# Designing a helical minibinder for a periplasmic divalent cation tolerance protein

This site on the periplasmic divalent cation tolerance protein poses a problem of mixed chemistry. Glutamates surround a modest nonpolar patch, basic side chains lie close by, and a neighboring loop exposes backbone groups. A binder has to cover the patch without stranding the polar groups around it.

Target sequence: MDSIVLVYTTFSNLEEARAISEELLNKKLIICVNIFPKVNSLYLWKGEIHNSYEIVTIMKSRSDQVDGIIKKIEAMHSYDQPAVIVIPIEKTNKSFTNWVNNVLI

Starting binder sequence: SLLDELQTIADTLVDKVIEGKKLIKENGGLYADEIRAIRRDALIAILKVQKLQRKVQAAVDAENNQ

Structure prediction before any mutation:
């Protein structure tokens, strides 16, 4: 089954986001990544709204790579408990699916 | 080859990034700020190796296409 997934995670700095993303690419755990520098994060903590800047990454890969992606990100990430969120994709165009399967043999 | 040697260097640096995280936990956070700084330097070194890998790969590809 050729399921494509998005993998969403965030980082506190661009150096970490780039190094971890390129490591994942070099190990063929992901096929591409969009890196969004300087994202304004709003979140609840101890009953209050907090604001910080983060780096967002959206990665594309195949569902059979997910366990390896999560394990590698968790091991390398500076956060103790990073949010690594996998989003299943219902459908994508055939040429993109074929490209993913060609890269991720 | 040079690409193989660069991959070994990158893999070693990745291992040290992972070990730095483990060291902070094993020591109950003692010297955490200093270890985080060392870890960040290792991440920067990984980026430099990755950049050189791309440059060397491009040269190899150009040579194979002549």

All structures and binding outcomes here were predicted by computer, not measured. Every mutation was in the 66-residue binder, and each mutant was compared with the template, the best design up to that point.

## 1. L47V and A59E

The L47V/A59E mutant ranked about level with the template, which was kept. On binder helix 2, L47 had rested against target E15, R18 and A19. Valine still met R18 and A19 but traded E15 for E22, suggesting that a smaller aliphatic group could fit here. Position 59 had no lasting target contact in either form.

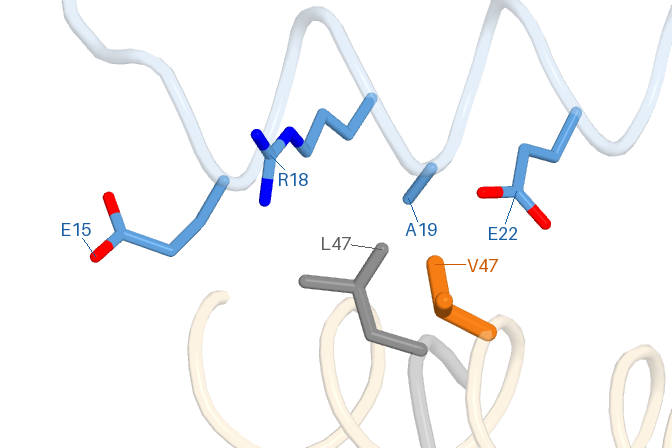
L47V beside target E15, R18, A19 and E22, with the old side chain gray, the new one orange and target residues blue. These views use one predicted model apiece and draw its polar contacts as dashes; the text counts only contacts that most of the models share.

## 2. V14H, Q53F and R54K

Predicted affinity was far lower with V14H, Q53F and R54K, and no reliable bound structure emerged. In the template, V14 on helix 1 lay against target E23 and M76, Q53 grazed target N26, and R54 formed a salt bridge with target E22. A polar ring may suit the methionine poorly, but the three effects could not be separated.

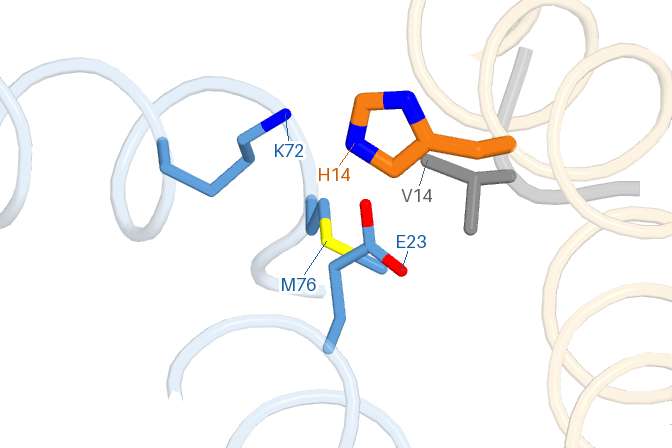
V14H with target E23, K72 and M76.

## 3. D11E, R39N and L43V

The calculation strongly disfavored D11E, R39N and L43V together, leaving the binder's placement uncertain. D11 had paired with target K27, R39 had hydrogen-bonded to the backbone of target M76, and L43 had leaned on target E16. Shorter side chains at 39 and 43 may have fallen short of the surface.

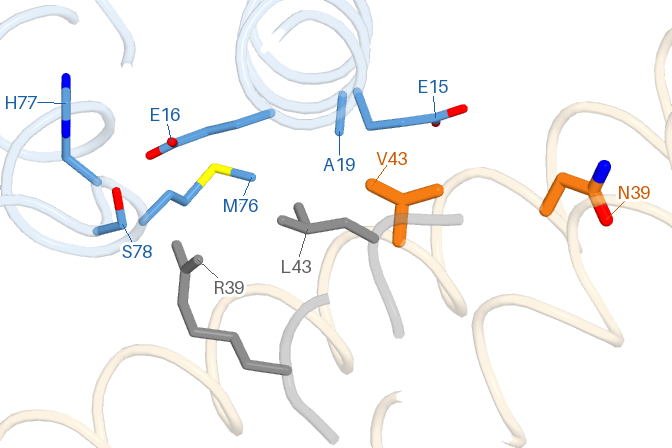
L43V and R39N near target E16, M76 and S78.

## 4. D11H and V14S

Combining D11H with V14S ranked far worse, without a trustworthy model of the complex. Histidine removed the negative charge that had faced target K27, and serine removed nonpolar surface that had covered target M76. Either loss could have been responsible.

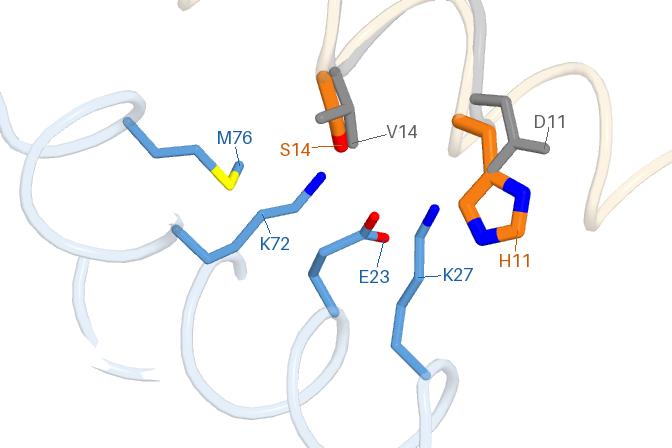
V14S and D11H among target E23, K27 and M76.

## 5. G28N and Q50R

With G28N and Q50R, predicted affinity was much higher, and this mutant became the template. Q50, on helix 2, had hydrogen-bonded to the backbone of target A19. Arginine instead stretched along target E22 and N26 and formed a salt bridge with E23, despite the like charge of nearby K27. Binder Q7, V17 and I44 also gained contacts, with target N26, M76 and E15 respectively. Loop position 28 stayed off the interface, so the new charge pair was the likelier cause, although it was not tested alone.

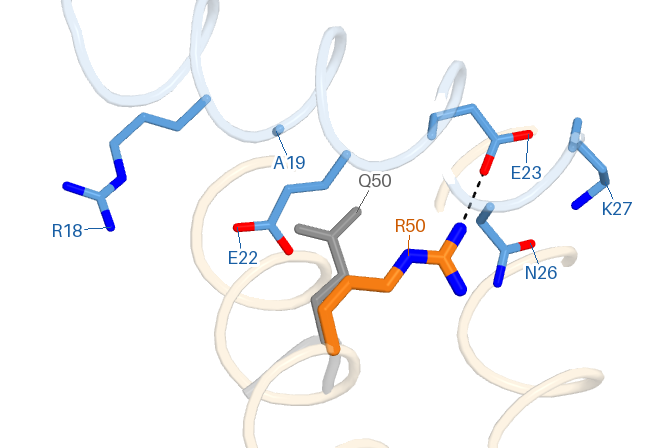
Q50R with target A19, E22, E23, N26 and K27.

## 6. K22Q and L43Y

K22Q with L43Y left the ranking essentially unchanged and was not adopted. Tyrosine retained leucine's contacts with target E16 and A19, reached E15, and hydrogen-bonded to the backbone of M76. Binder position 22 made no persistent contact. The richer interface did not explain the flat result.

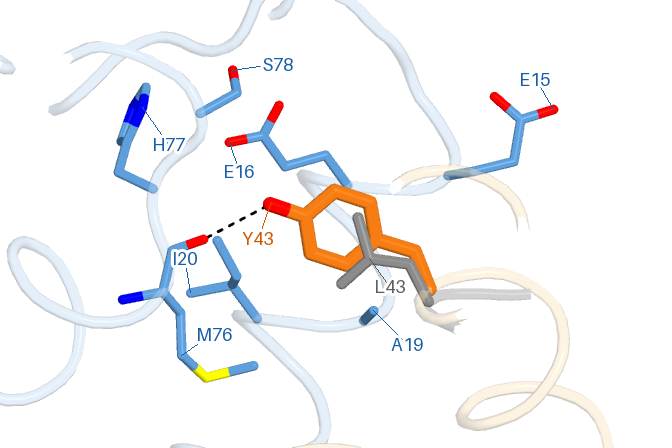
L43Y near target E15, E16, A19 and M76.

## 7. K21P, I44L and R50L

The mutant carrying K21P, I44L and R50L ranked far below the template. K21, on helix 1, had hydrogen-bonded to the backbone of target E74, H77 and Y79, whereas proline only brushed H77 and S78 and may have distorted its helix. L50 still lay against target E22 and N26 but could not pair with E23. L44 kept isoleucine's contact with target E15, making the lost polar interactions the more plausible cause.

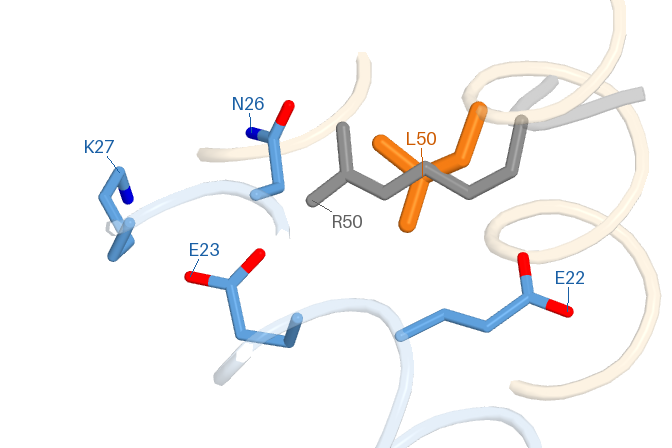
R50L beside target E22, E23, N26 and K27.

## 8. R40I, L47I and R50Q

R40I, L47I and R50Q were heavily disfavored as a set, and the complex could not be modelled with confidence. The arginines at 40 and 50 had formed salt bridges with target E15 and E23 respectively, which neither replacement could supply. Isoleucine also changed the shape of the side chain over target A19.

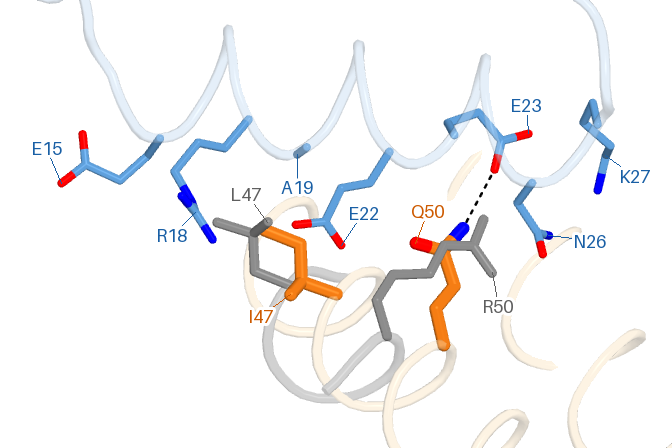
L47I and R50Q with target R18, A19, E22 and E23.

## 9. G20A, R40H and L43Y

A mutant with G20A, R40H and L43Y ranked better and replaced the template. H40 gave up arginine's salt bridge but stayed against target N13 and E15. Y43 covered target E16 and A19 as leucine had, adding hydrogen bonds to the backbone of M76 and S78, while binder R39 lost its bond to M76. A20 made no steady contact, though alanine generally stabilizes a helix relative to glycine. Because L43Y had brought no gain in mutant 6, the improvement may have depended on its companions.

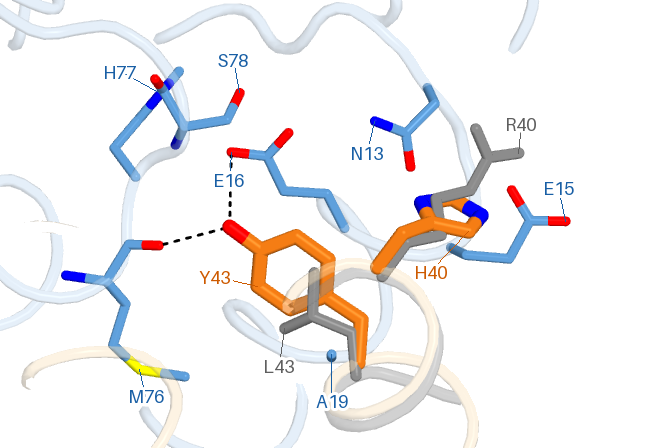
L43Y and R40H near target N13, E15, E16, M76 and S78.

## 10. I18L and L47Y

Predicted affinity fell sharply with I18L and L47Y. L18 touched target A75 and M76 just as isoleucine had. Y47, however, lost target E15 and A19 and kept only R18 and E22. The ring was probably too bulky to settle where leucine had.

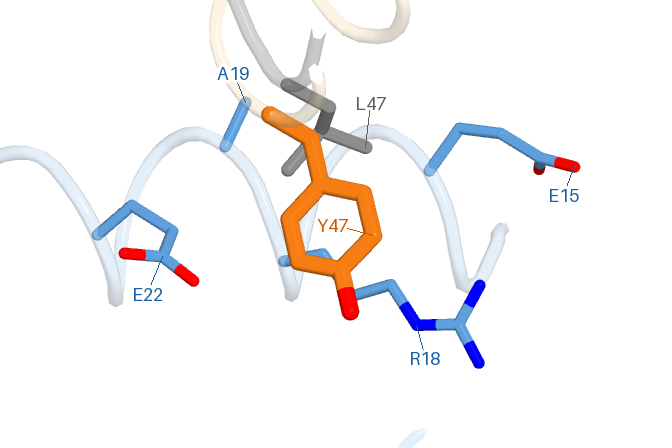
L47Y with target E15, R18, A19 and E22.

## 11. Y43H and R50Y

Y43H paired with R50Y ranked worse. H43 remained on target E16 and A19 but lacked tyrosine's bonds to the backbone of M76 and S78. Y50 hydrogen-bonded to target E23 and N26 in place of the salt bridge. Shorter reach at 43, lost charge at 50, or both may have outweighed the new bonds.

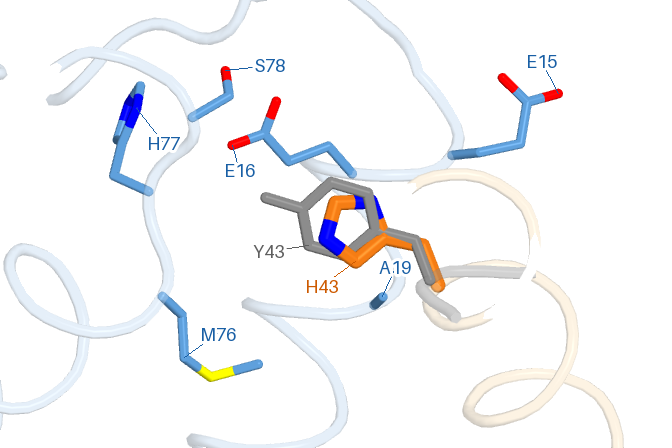
Y43H near target E16, A19, M76 and S78.

## 12. Y31G and R39M

The calculation favored Y31G with R39M, and both entered the template. R39 had rested on target S78, while methionine only skimmed M76, H77 and S78. Loop position 31 had no stable contact before or after. The gains appeared elsewhere: binder R36 bonded to the backbone of target S78 and formed a salt bridge with D80, and binder K21 met target A75. A more flexible loop or the removal of a neighboring arginine may have let R36 move in.

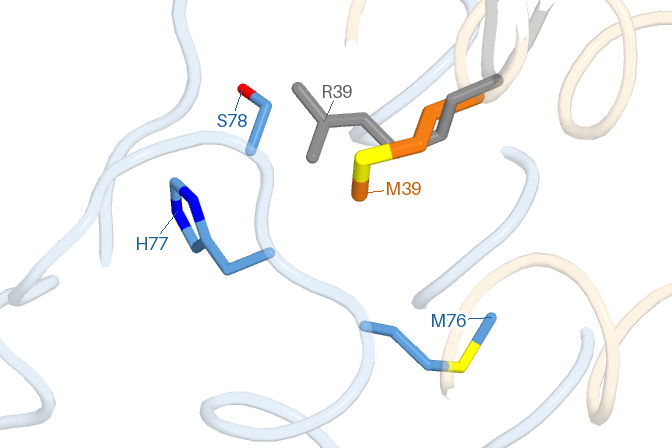
R39M beside target M76, H77 and S78.

## 13. V17E, Y43K and R50H

Introducing V17E, Y43K and R50H gave far lower predicted affinity and no dependable binding geometry. Glutamate put a charge where V17 had touched target M76, lysine removed the ring that had covered target E16 and A19, and histidine was unlikely to preserve the salt bridge to target E23. Any of these could have contributed.

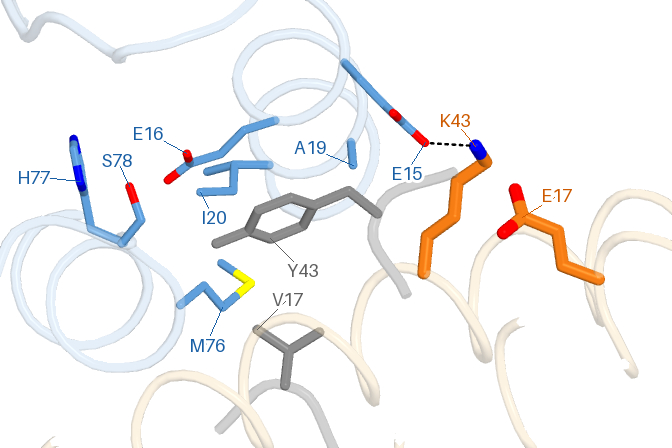
Y43K and V17E with target E16, A19 and M76.

## 14. V14I and L47F

The V14I/L47F mutant was strongly disfavored. I14 preserved valine's contacts with target E23 and M76, but F47 touched only target R18, abandoning E15, A19 and E22. The resemblance to mutant 10 suggested that aromatic rings fit poorly at 47, although both mutants carried a second change.

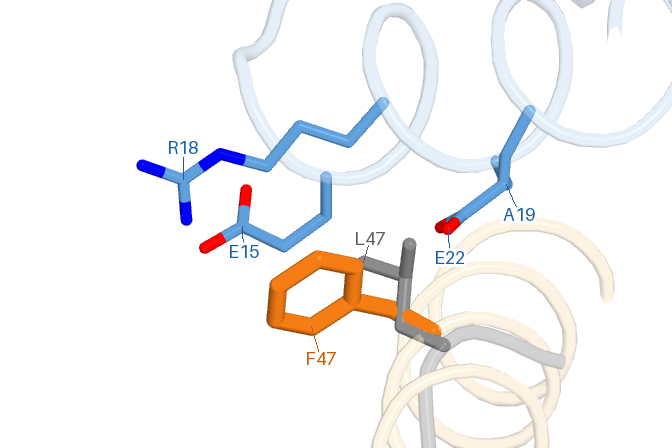
L47F among target E15, R18, A19 and E22.

## 15. I46S and R54F

I46S and R54F together ranked far worse, and no convincing complex was predicted. I46 had covered target A19, and R54 had paired with target E22. A small polar residue and an uncharged ring were presumably poor substitutes for those roles.

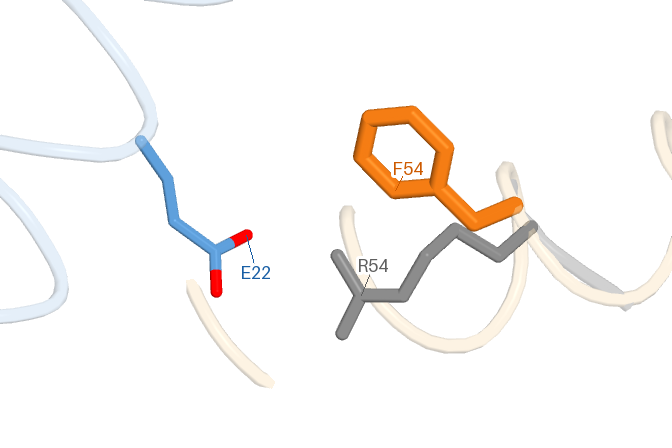
R54F near target E22, with the mutant superimposed on the template's pose.

## 16. V17I, Y43H and R54K

For V17I, Y43H and R54K, predicted affinity was far below the template's. I17 still met target M76, and K54 kept the salt bridge with target E22. H43 added contact with target I20 but lost tyrosine's hydrogen bonds to E16 and the M76 backbone. Binder H40 also lost a bond to target E15, and binder I46 left target A19. As in mutant 11, histidine's shorter reach was a plausible, unproven cause.

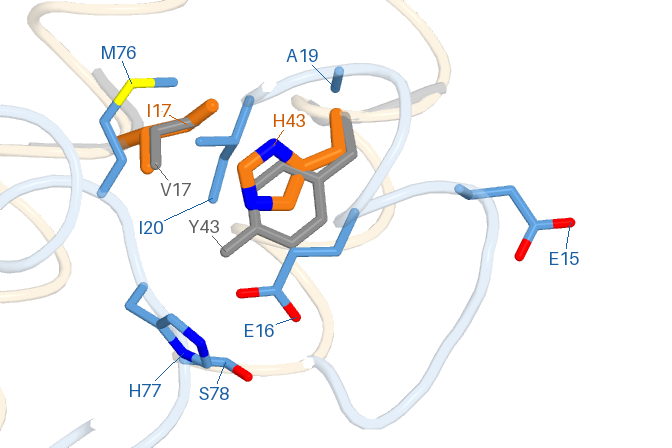
Y43H and V17I near target E16, A19, I20 and M76.

## The resulting design

Mutant 12 was the best overall, ranking far above the start with a confidently predicted interface. It carried G20A, G28N, Y31G, R39M, R40H, L43Y and Q50R.

Final binder sequence: SLLDELQTIADTLVDKVIEAKKLIKENNGLGADEIRAIMHDAYIAILKVRKLQRKVQAAVDAENNQ

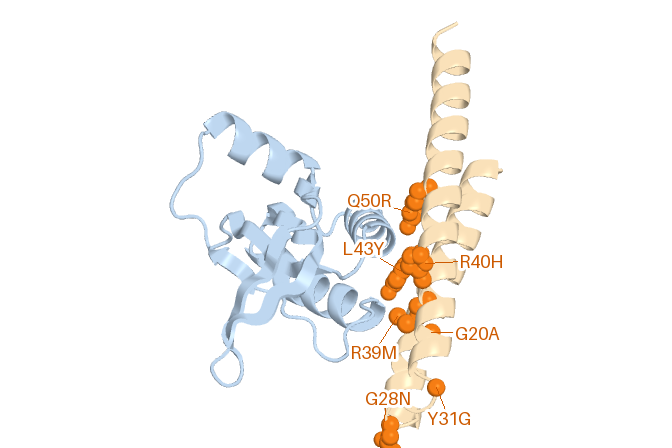
The final complex, with the target pale blue, the binder pale orange and side chains that differ from the start as orange spheres.

## What this target wants

The predictions favored aliphatic side chains over the nonpolar patch: binder V14, V17 and I18 on target M76, and binder I46 and L47 on target A19. Around these, they favored matched charges, with binder R50, R54 and R36 facing target E23, E22 and D80 respectively, and binder D11 facing target K27. Binder K21 and Y43 supplied long hydrogen-bond donors that reached the target backbone around M76, while histidine sufficed at 40, against target E15.

The calculations disfavored mutants with aromatic rings at 47, polar residues at 14, 17 or 46, proline at 21, histidine or lysine in place of Y43, or replacements for R50 or R54. Because mutations always came in groups, these preferences remain inferences.